# Mutating a minibinder against ornithine carbamoyltransferase

The target was ornithine carbamoyltransferase from Burkholderiales.

Target sequence: MSPASRPRPPAPASHRTEEEQALLARAKALQRDAAQLPKPLLGKRLGLMSAAPDSEDAQLFRQAAQELGAHVALIPAATEPLEGDADPLPGVGRLLGRLYDAVECQGLSEAVVNDLAAVARIPIYAGLAGHGHAIFRLARAWQTSAPLIQRRHWLVQATLLATLS

Starting minibinder: MDLIEIVIELGLNELLEALEQGESVEELEEMLEEIIEEARSSGNYSDFVEEVVDEIKEVLRKR

Co-folded model of the target and the binder:
Amino acid sequence: MSPASRPRPPAPASHRTEEEQALLARAKALQRDAAQLPKPLLGKRLGLMSAAPDSEDAQLFRQAAQELGAHVALIPAATEPLEGDADPLPGVGRLLGRLYDAVECQGLSEAVVNDLAAVARIPIYAGLAGHGHAIFRLARAWQTSAPLIQRRHWLVQATLLATLS
Amino acid sequence: MDLIEIVIELGLNELLEALEQGESVEELEEMLEEIIEEARSSGNYSDFVEEVVDEIKEVLRKR
């Protein structure tokens, strides 16, 4: 066999997970049809944990969820670090799971979000509507005439529908 | 306030609102018991929390 007969293929220009490709497909469907009747999250109560409720990222989450029919309640940010001998995160997670159908956490570490999610038994998002989330990169790569903020809006909605309905 | 205190107070506020909406007494009592348990186990059963809990219990007893 000739050693030069097969060139080494370049690394794939983009390699998306099946999950990311499915999410983008849902967002494209929302672009075409917008969250149609009936409102798919009617009756859902979502928490928005944010120190900056008027920020672009907080408003993006709120507007995306409200357009789908969800109620969005603000969870104020903690003003003091967690201290003491007992870890309060399991209790926080259990209460969040009783109060809400899902919670968006903006400004918390992934470790804290994962600890909450382990006990809450509901979706807990780690800055889903933020610039650090994978869907932000997916929104930037999405080739469409719609503004970036609108692409982010549809990807947030696609994620909510994938995890709540 | 730390995060557990915030969520305890949110839970109590939700119960007060649900009393105004006429939710079932059994569901409200179950939620109240869960909030009390978390407040006691985290050391957050303050005088304020106790006052609100007592108010909620009084309203529930009268229904």
């Amino acid at each position: 066999m000739s050693p030069a007969s097969r060139p080494r293929p370049p690394a794939p220009a983009s390699h998306r997970t099946e999950e990311e490709q499915a999410l983008l497909a849902r967002a494209k469907a929302l672009q075409r049809d917008a969250a149609q009747l009936p409102k798919p999250l009617l009756g859902k109560r979502l928490g928005l944990m944010s120190a900056a409720p008027d920020s672009e990222d907080a408003q993006l989450f709120r507007q995306a969820a409200q357009e789908l029919g969800a109620h969005v309640a603000l969870i104020p940010a903690a003003t003091e670090p967690l201290e003491g001998d007992a870890d309060p995160l399991p209790g926080v997670g259990r209460l969040l799971g009783r109060l809400y159908d899902a919670v968006e956490c903006q400004g918390l570490s992934e470790a804290v979000v994962n600890d909450l999610a382990a006990v809450a038994r509901i979706p807990i998002y780690a800055g889903l509507a933020g610039h650090g989330h994978a869907i932000f990169r997916l929104a930037r790569a999405w080739q469409t005439s719609a503004p970036l903020i609108q692409r982010r809006h549809w990807l947030v909605q696609a994620t909510l529908l994938a995890t709540l309905s | 306030m730390d995060l557990i205190e915030i969520v305890i107070e949110l839970g109590l506020n939700e119960l007060l609102e649900a009393l105004e909406q006429g939710e079932s007494v059994e569901e409200l009592e179950e939620m109240l018991e869960e909030i009390i348990e978390e407040a006691r186990s985290s050391g957050n059963y303050s005088d304020f929390v106790e006052e609100v809990v007592d108010e909620i219990k009084e309203v529930l007893r009268k229904r």

Every structure and binding outcome described here was predicted by computation, and none was measured.

## 1. E34R

Note on E34R: predicted binding went down relative to the starting design, which stayed the reference. Glu34, on the binder's second helix, had formed a salt bridge with target Arg98. Arginine put like charges together, a probable penalty even though binder Glu30 picked up a bridge to Arg98.

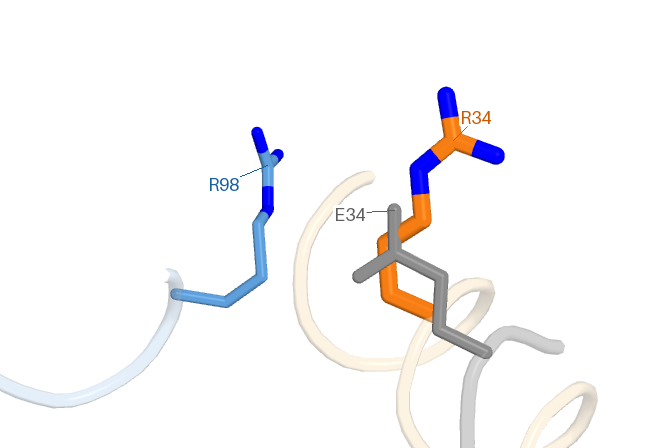
E34R beside target Arg98, with the old side chain gray, the new one orange and target residues blue. Throughout, dashed lines are the polar contacts of just the one model drawn; some don't hold up in repeat predictions, and the text doesn't count them.

## 2. I4Q + E14K

What I4Q + E14K did to predicted binding was leave it about the same, so neither was kept. On the binder's first helix, Gln4 retained isoleucine's contacts with target Pro88 and Val92 but traded Gly91 for Leu82. Lys14 still lay against target Leu99 but lost glutamate's salt bridge to Arg45. That bridge looked dispensable, although the mutations could have offset each other.

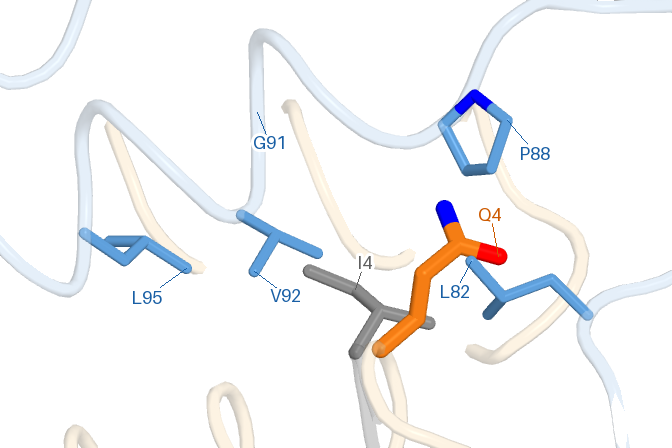
I4Q with target Leu82, Pro88, Gly91, Val92 and Leu95.

## 3. E38Q

With E38Q, predicted binding held steady, and the reference was unchanged. On the second helix, Gln38 preserved the packing against target Gly91 and Leu95 but lost the salt bridge to Arg94. Binder Glu34 switched from bridging Arg98 to Arg94, perhaps compensating.

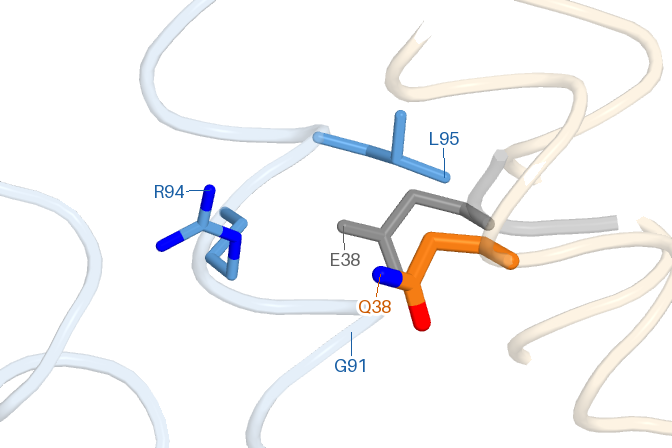
E38Q with target Gly91, Arg94 and Leu95.

## 4. G11M

Note on G11M: predicted binding fell sharply. Gly11, on the first helix, had only grazed target Leu99, and the mutant could not be placed reliably. The helix may pass too close to the target here to admit a long side chain.

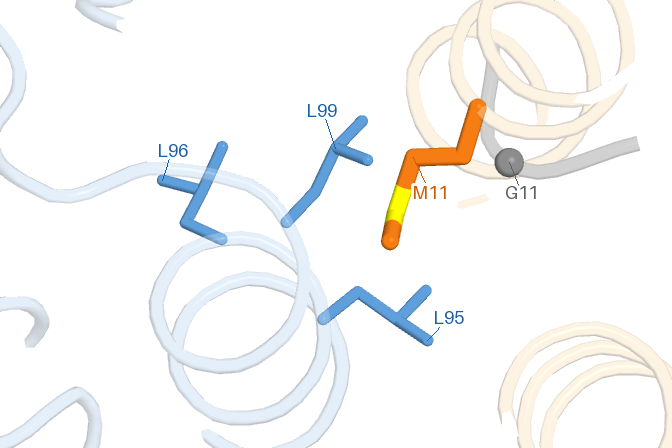
G11M with target Leu95, Leu96 and Leu99.

## 5. V7E + E34Q

What V7E + E34Q did to predicted binding was weaken it greatly, leaving no trustworthy complex. Binder Val7 had nestled against target Leu95 and Leu96, a poor environment for a carboxylate, while Gln34 lacked the charge to bridge Arg98. Either mutation could have contributed.

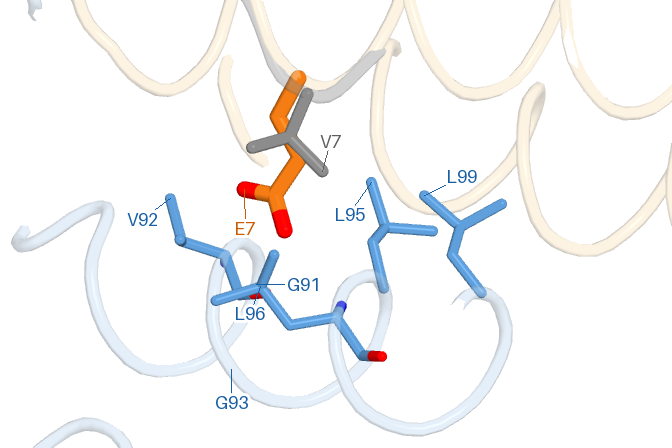
V7E, overlaid on the reference pose, near target Val92, Leu95, Leu96 and Leu99.

## 6. L3H + E34D

With L3H + E34D, predicted binding deteriorated badly, and the binding mode became uncertain. Binder Leu3 had sat against target Met49 and Val92. Aspartate preserved the charge at position 34, so polar histidine in that greasy spot was the likelier culprit, though it was not tested alone.

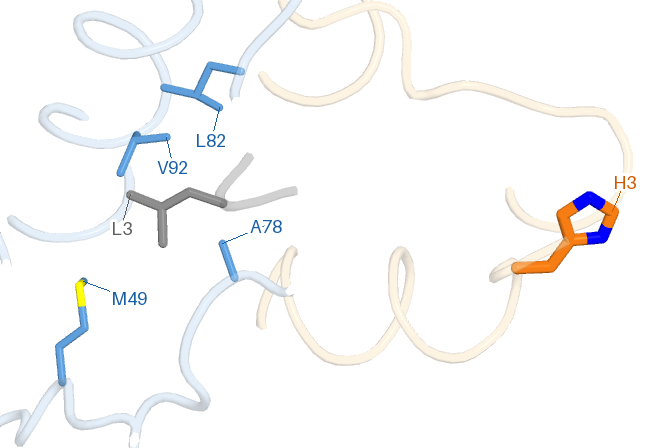
L3H, overlaid on the reference pose, with target Met49, Ala78, Leu82 and Val92.

## 7. D2Y

Note on D2Y: predicted binding dropped steeply, with no dependable placement of the binder. Asp2, just ahead of the first helix, had only brushed target Ala78 and Glu80, which did not explain the loss. Aspartate often caps a helix's start, a role tyrosine would fill poorly.

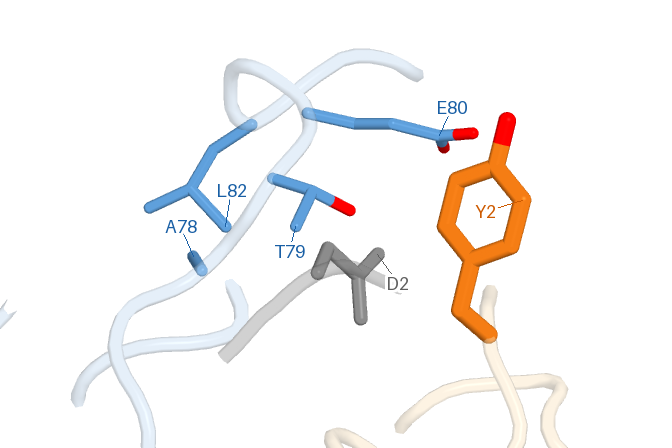
D2Y, overlaid on the reference pose, with target Ala78, Thr79, Glu80 and Leu82.

## 8. E14V + E30S

What E14V + E30S did to predicted binding was strengthen it, and this design became the reference. Val14 gave up the bridge to target Arg45 but kept Leu99, a natural partner for a nonpolar side chain. On the second helix, Ser30 hydrogen-bonded to target Arg98, where glutamate had made no lasting contact. Binder Met31 lost its packing on Leu99. Neither mutation could be credited separately.

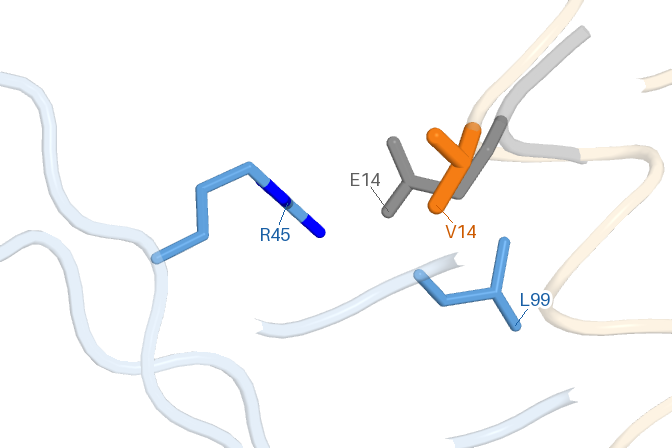
E14V with target Arg45 and Leu99.

## 9. M31I

With M31I, predicted binding improved again, and the mutation was carried forward. Met31, on the second helix, had rested against target Arg98, whereas isoleucine only skimmed Arg98 and Leu99. The contacts therefore did not account for the gain.

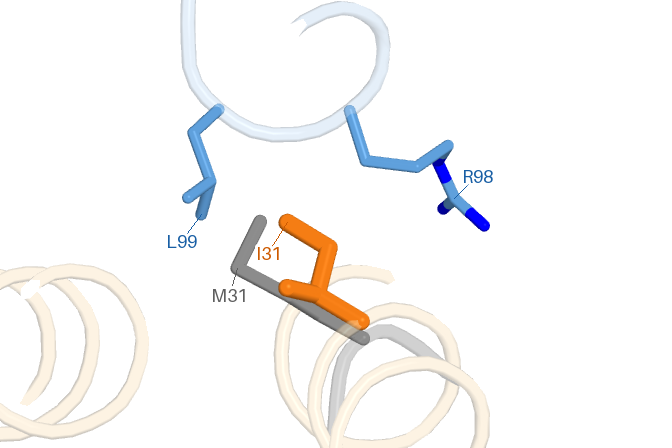
M31I with target Arg98 and Leu99.

## 10. L3I

Note on L3I: predicted binding went down, so leucine stayed. Isoleucine kept target Met49 and Val92 and even added Leu82. Branching next to the backbone may have suited this site, or the binder's helix, less well.

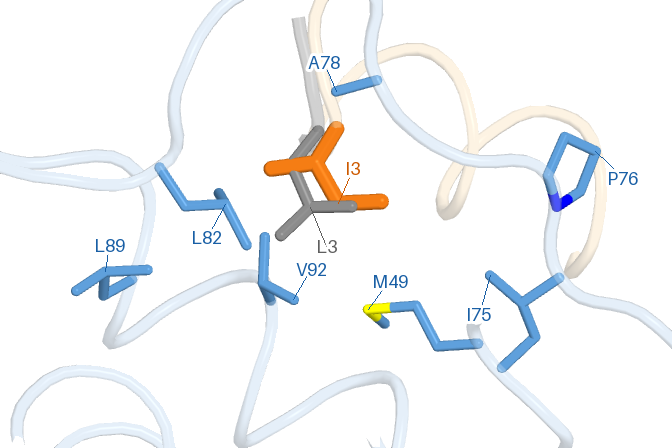
L3I among target residues including Met49, Leu82, Leu89 and Val92.

## 11. I4Y

What I4Y did to predicted binding was weaken it severely, and no convincing complex emerged. Binder Ile4 had lain against Pro88, Gly91 and Val92 on a target helix, a shallow surface that probably could not accommodate tyrosine's ring.

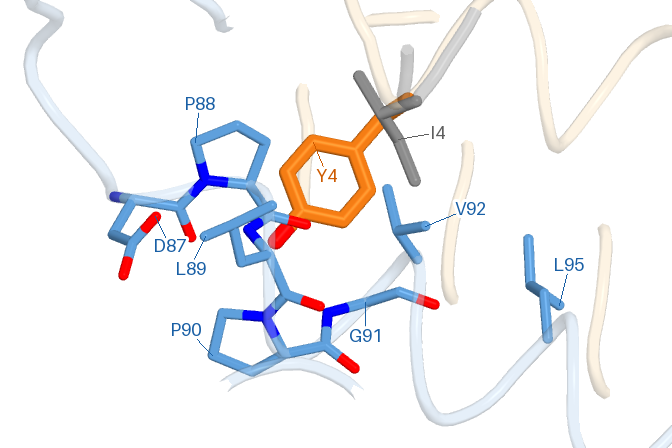
I4Y, overlaid on the reference pose, near target Pro88, Gly91, Val92 and Leu95.

## 12. L3F + L10F

With L3F + L10F, predicted binding held about level, and neither was adopted. Phe3 kept target Met49 and Val92 and also reached Leu82, Leu89 and Leu116. Further along the first helix, Phe10 met target Pro76 instead of Ile75, while binder Val14 gained Tyr100. There seemed to be room for the rings, but no net benefit.

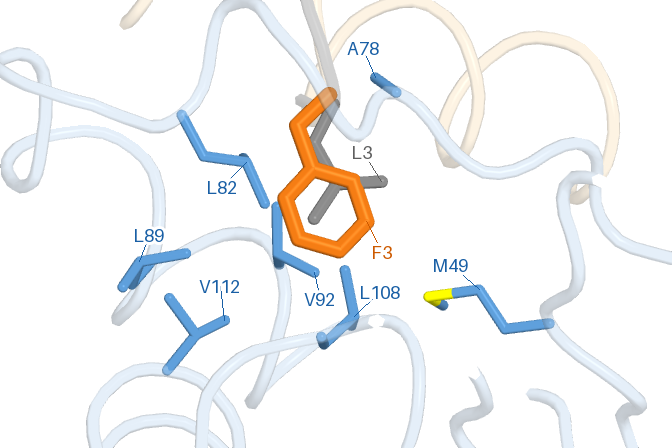
L3F among target residues including Met49, Leu82, Leu89 and Val92.

## 13. L3M + E34K

Note on L3M + E34K: predicted binding fell a long way, without a credible pose. Lysine removed the acidic partner of target Arg98 and presumably repelled it, echoing E34R. Methionine remained hydrophobic, as target Met49 and Val92 would favor, but its share of the loss was unknown.

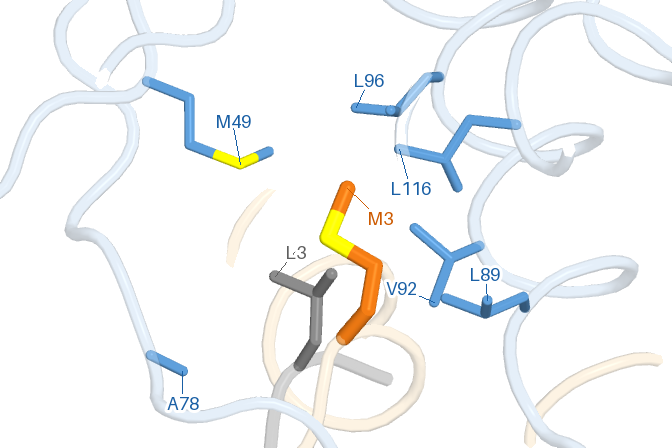
L3M, overlaid on the reference pose, near target Met49, Leu89, Val92 and Leu96.

## 14. I4L + E34D

What I4L + E34D did to predicted binding was strengthen it, giving a new reference. Leu4 covered the same target residues as isoleucine: Pro88, Gly91 and Val92. The shorter Asp34 kept the bridge to target Arg98, though not glutamate's packing. A subtly better fit was plausible at either site. Aspartate's acceptance here also pointed further toward histidine as the problem in design 6.

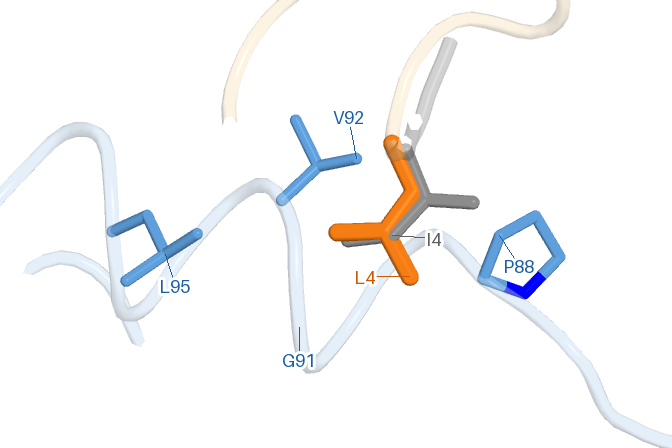
I4L with target Pro88, Gly91, Val92 and Leu95.

## 15. L3V + V7I

With L3V + V7I, predicted binding deteriorated markedly. Val3 retained target Val92 but lost Met49, while Ile7 added Val92 to its contacts with Leu95 and Leu96. Binder Leu4 lost target Pro88, and binder Met1 lost a backbone hydrogen bond to Thr79. Shrinking one side chain while enlarging the other may have unseated the helix.

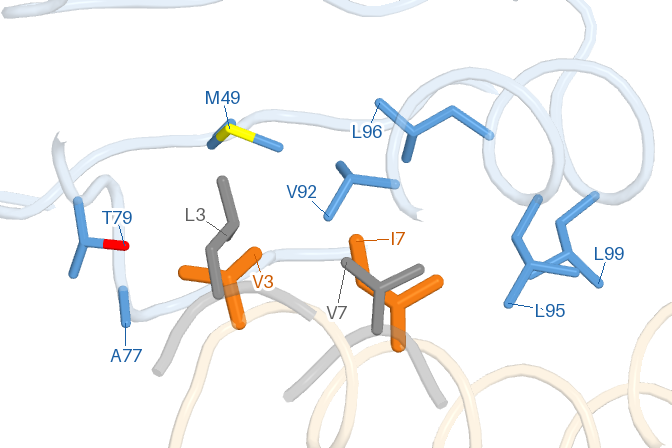
L3V + V7I near target Met49, Val92, Leu95 and Leu96.

## 16. G11L + E38V

Note on G11L + E38V: predicted binding plunged, and the binder could not be positioned with confidence. Leucine again put bulk where glycine had approached target Leu99. Val38 could not bridge target Arg94, but E38Q had tolerated that loss, making crowding at position 11 the stronger suspect.

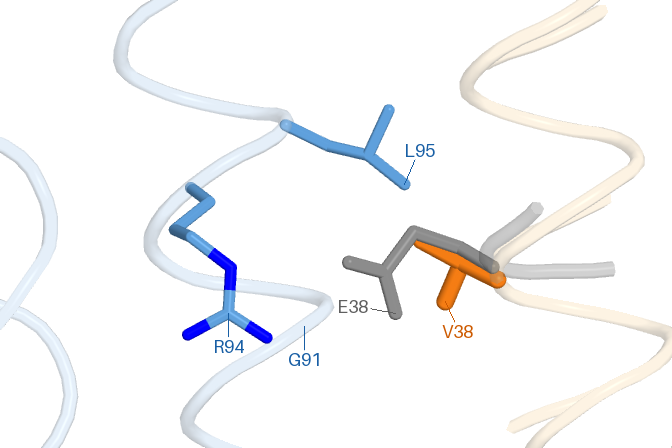
E38V with target Gly91, Arg94 and Leu95.

## 17. E5Q

What E5Q did to predicted binding was leave it essentially unchanged, and it was not retained. Neither side chain at this first-helix position engaged the target consistently, so its charge apparently mattered little.

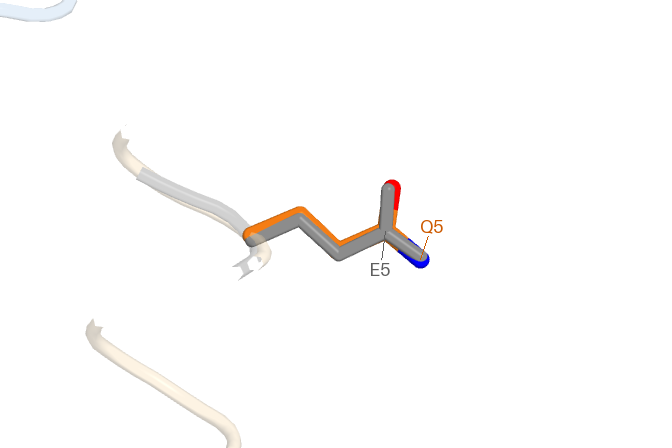
E5Q, with no target residue near enough to show.

## 18. L4V + I8V

With L4V + I8V, predicted binding fell well below the reference. Val4 touched target Pro88 and Val92 but missed Gly91, and Val8 lost isoleucine's light contact with Leu95. Binder Glu38 also lost its bridge to Arg94, while Met1 gained a backbone hydrogen bond to target Glu80. Trimming both side chains probably left this face underpacked.

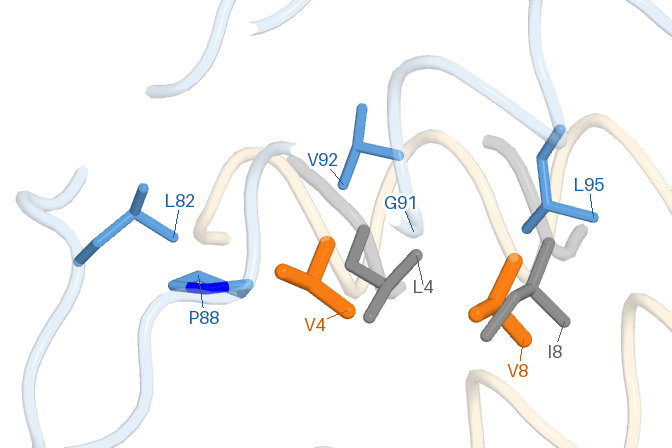
L4V + I8V near target Pro88, Gly91, Val92 and Leu95.

## 19. L10V + V25P

Note on L10V + V25P: predicted binding went up, and both were kept. Val10 still packed against Ile75 on a target strand. Position 25 stayed clear of the target, but proline may have steadied the start of the second helix. Binder Val14 gained target Arg45 and Tyr100, and Ile31 settled against Arg98, while Leu4 lost Pro88 and Met1 lost its hydrogen bonds to Thr79. This suggested a small reseating of the binder, attributable to neither mutation individually.

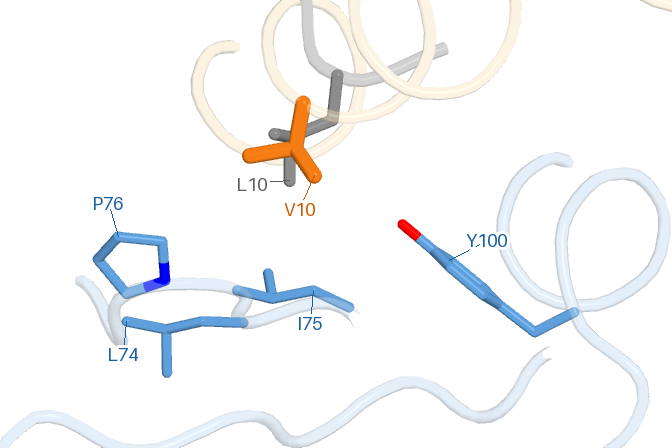
L10V with target Leu74, Ile75, Pro76 and Tyr100.

## What this target wants from a binder

Design 19 was the best overall, with a confidently modelled interface and far better predicted binding than the start. It carried I4L + L10V + E14V + V25P + E30S + M31I + E34D.

Final sequence: MDLLEIVIEVGLNVLLEALEQGESPEELESILEDIIEEARSSGNYSDFVEEVVDEIKEVLRKR

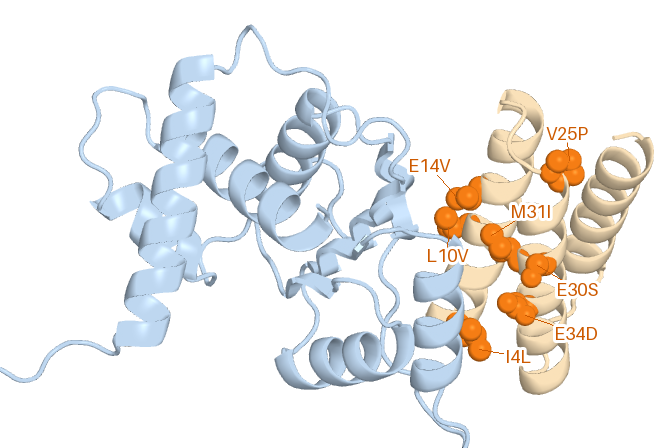
The final complex, with the target pale blue, the binder pale orange and side chains differing from the start as orange spheres.

The predictions favored a closely fitted nonpolar face on the binder's first helix. Leu3 met target Met49 and Val92, Leu4 met Gly91 and Val92, Ile6 met Pro76, and Val7 met Leu95 and Leu96. Val10 covered target Ile75, and Val14 lay against Arg45, Leu99 and Tyr100. Glycine was preferred at position 11.

Around that face, the models favored acidic and polar partners for the target's arginines. Binder Glu27 and Asp34 bridged Arg98, Ser30 hydrogen-bonded to it, and Ile31 packed against it and Leu99. Binder Glu23 paired with Arg45 and Glu38 with Arg94, although the charge at 38 appeared dispensable.

The predictions argued against positive charge at binder position 34, bulk at 11, tyrosine at 2 or 4, and isoleucine at 3. On the less certain evidence of paired mutations, they also disfavored histidine at 3, glutamate at 7, and shortening positions 3, 4 or 8 to valine.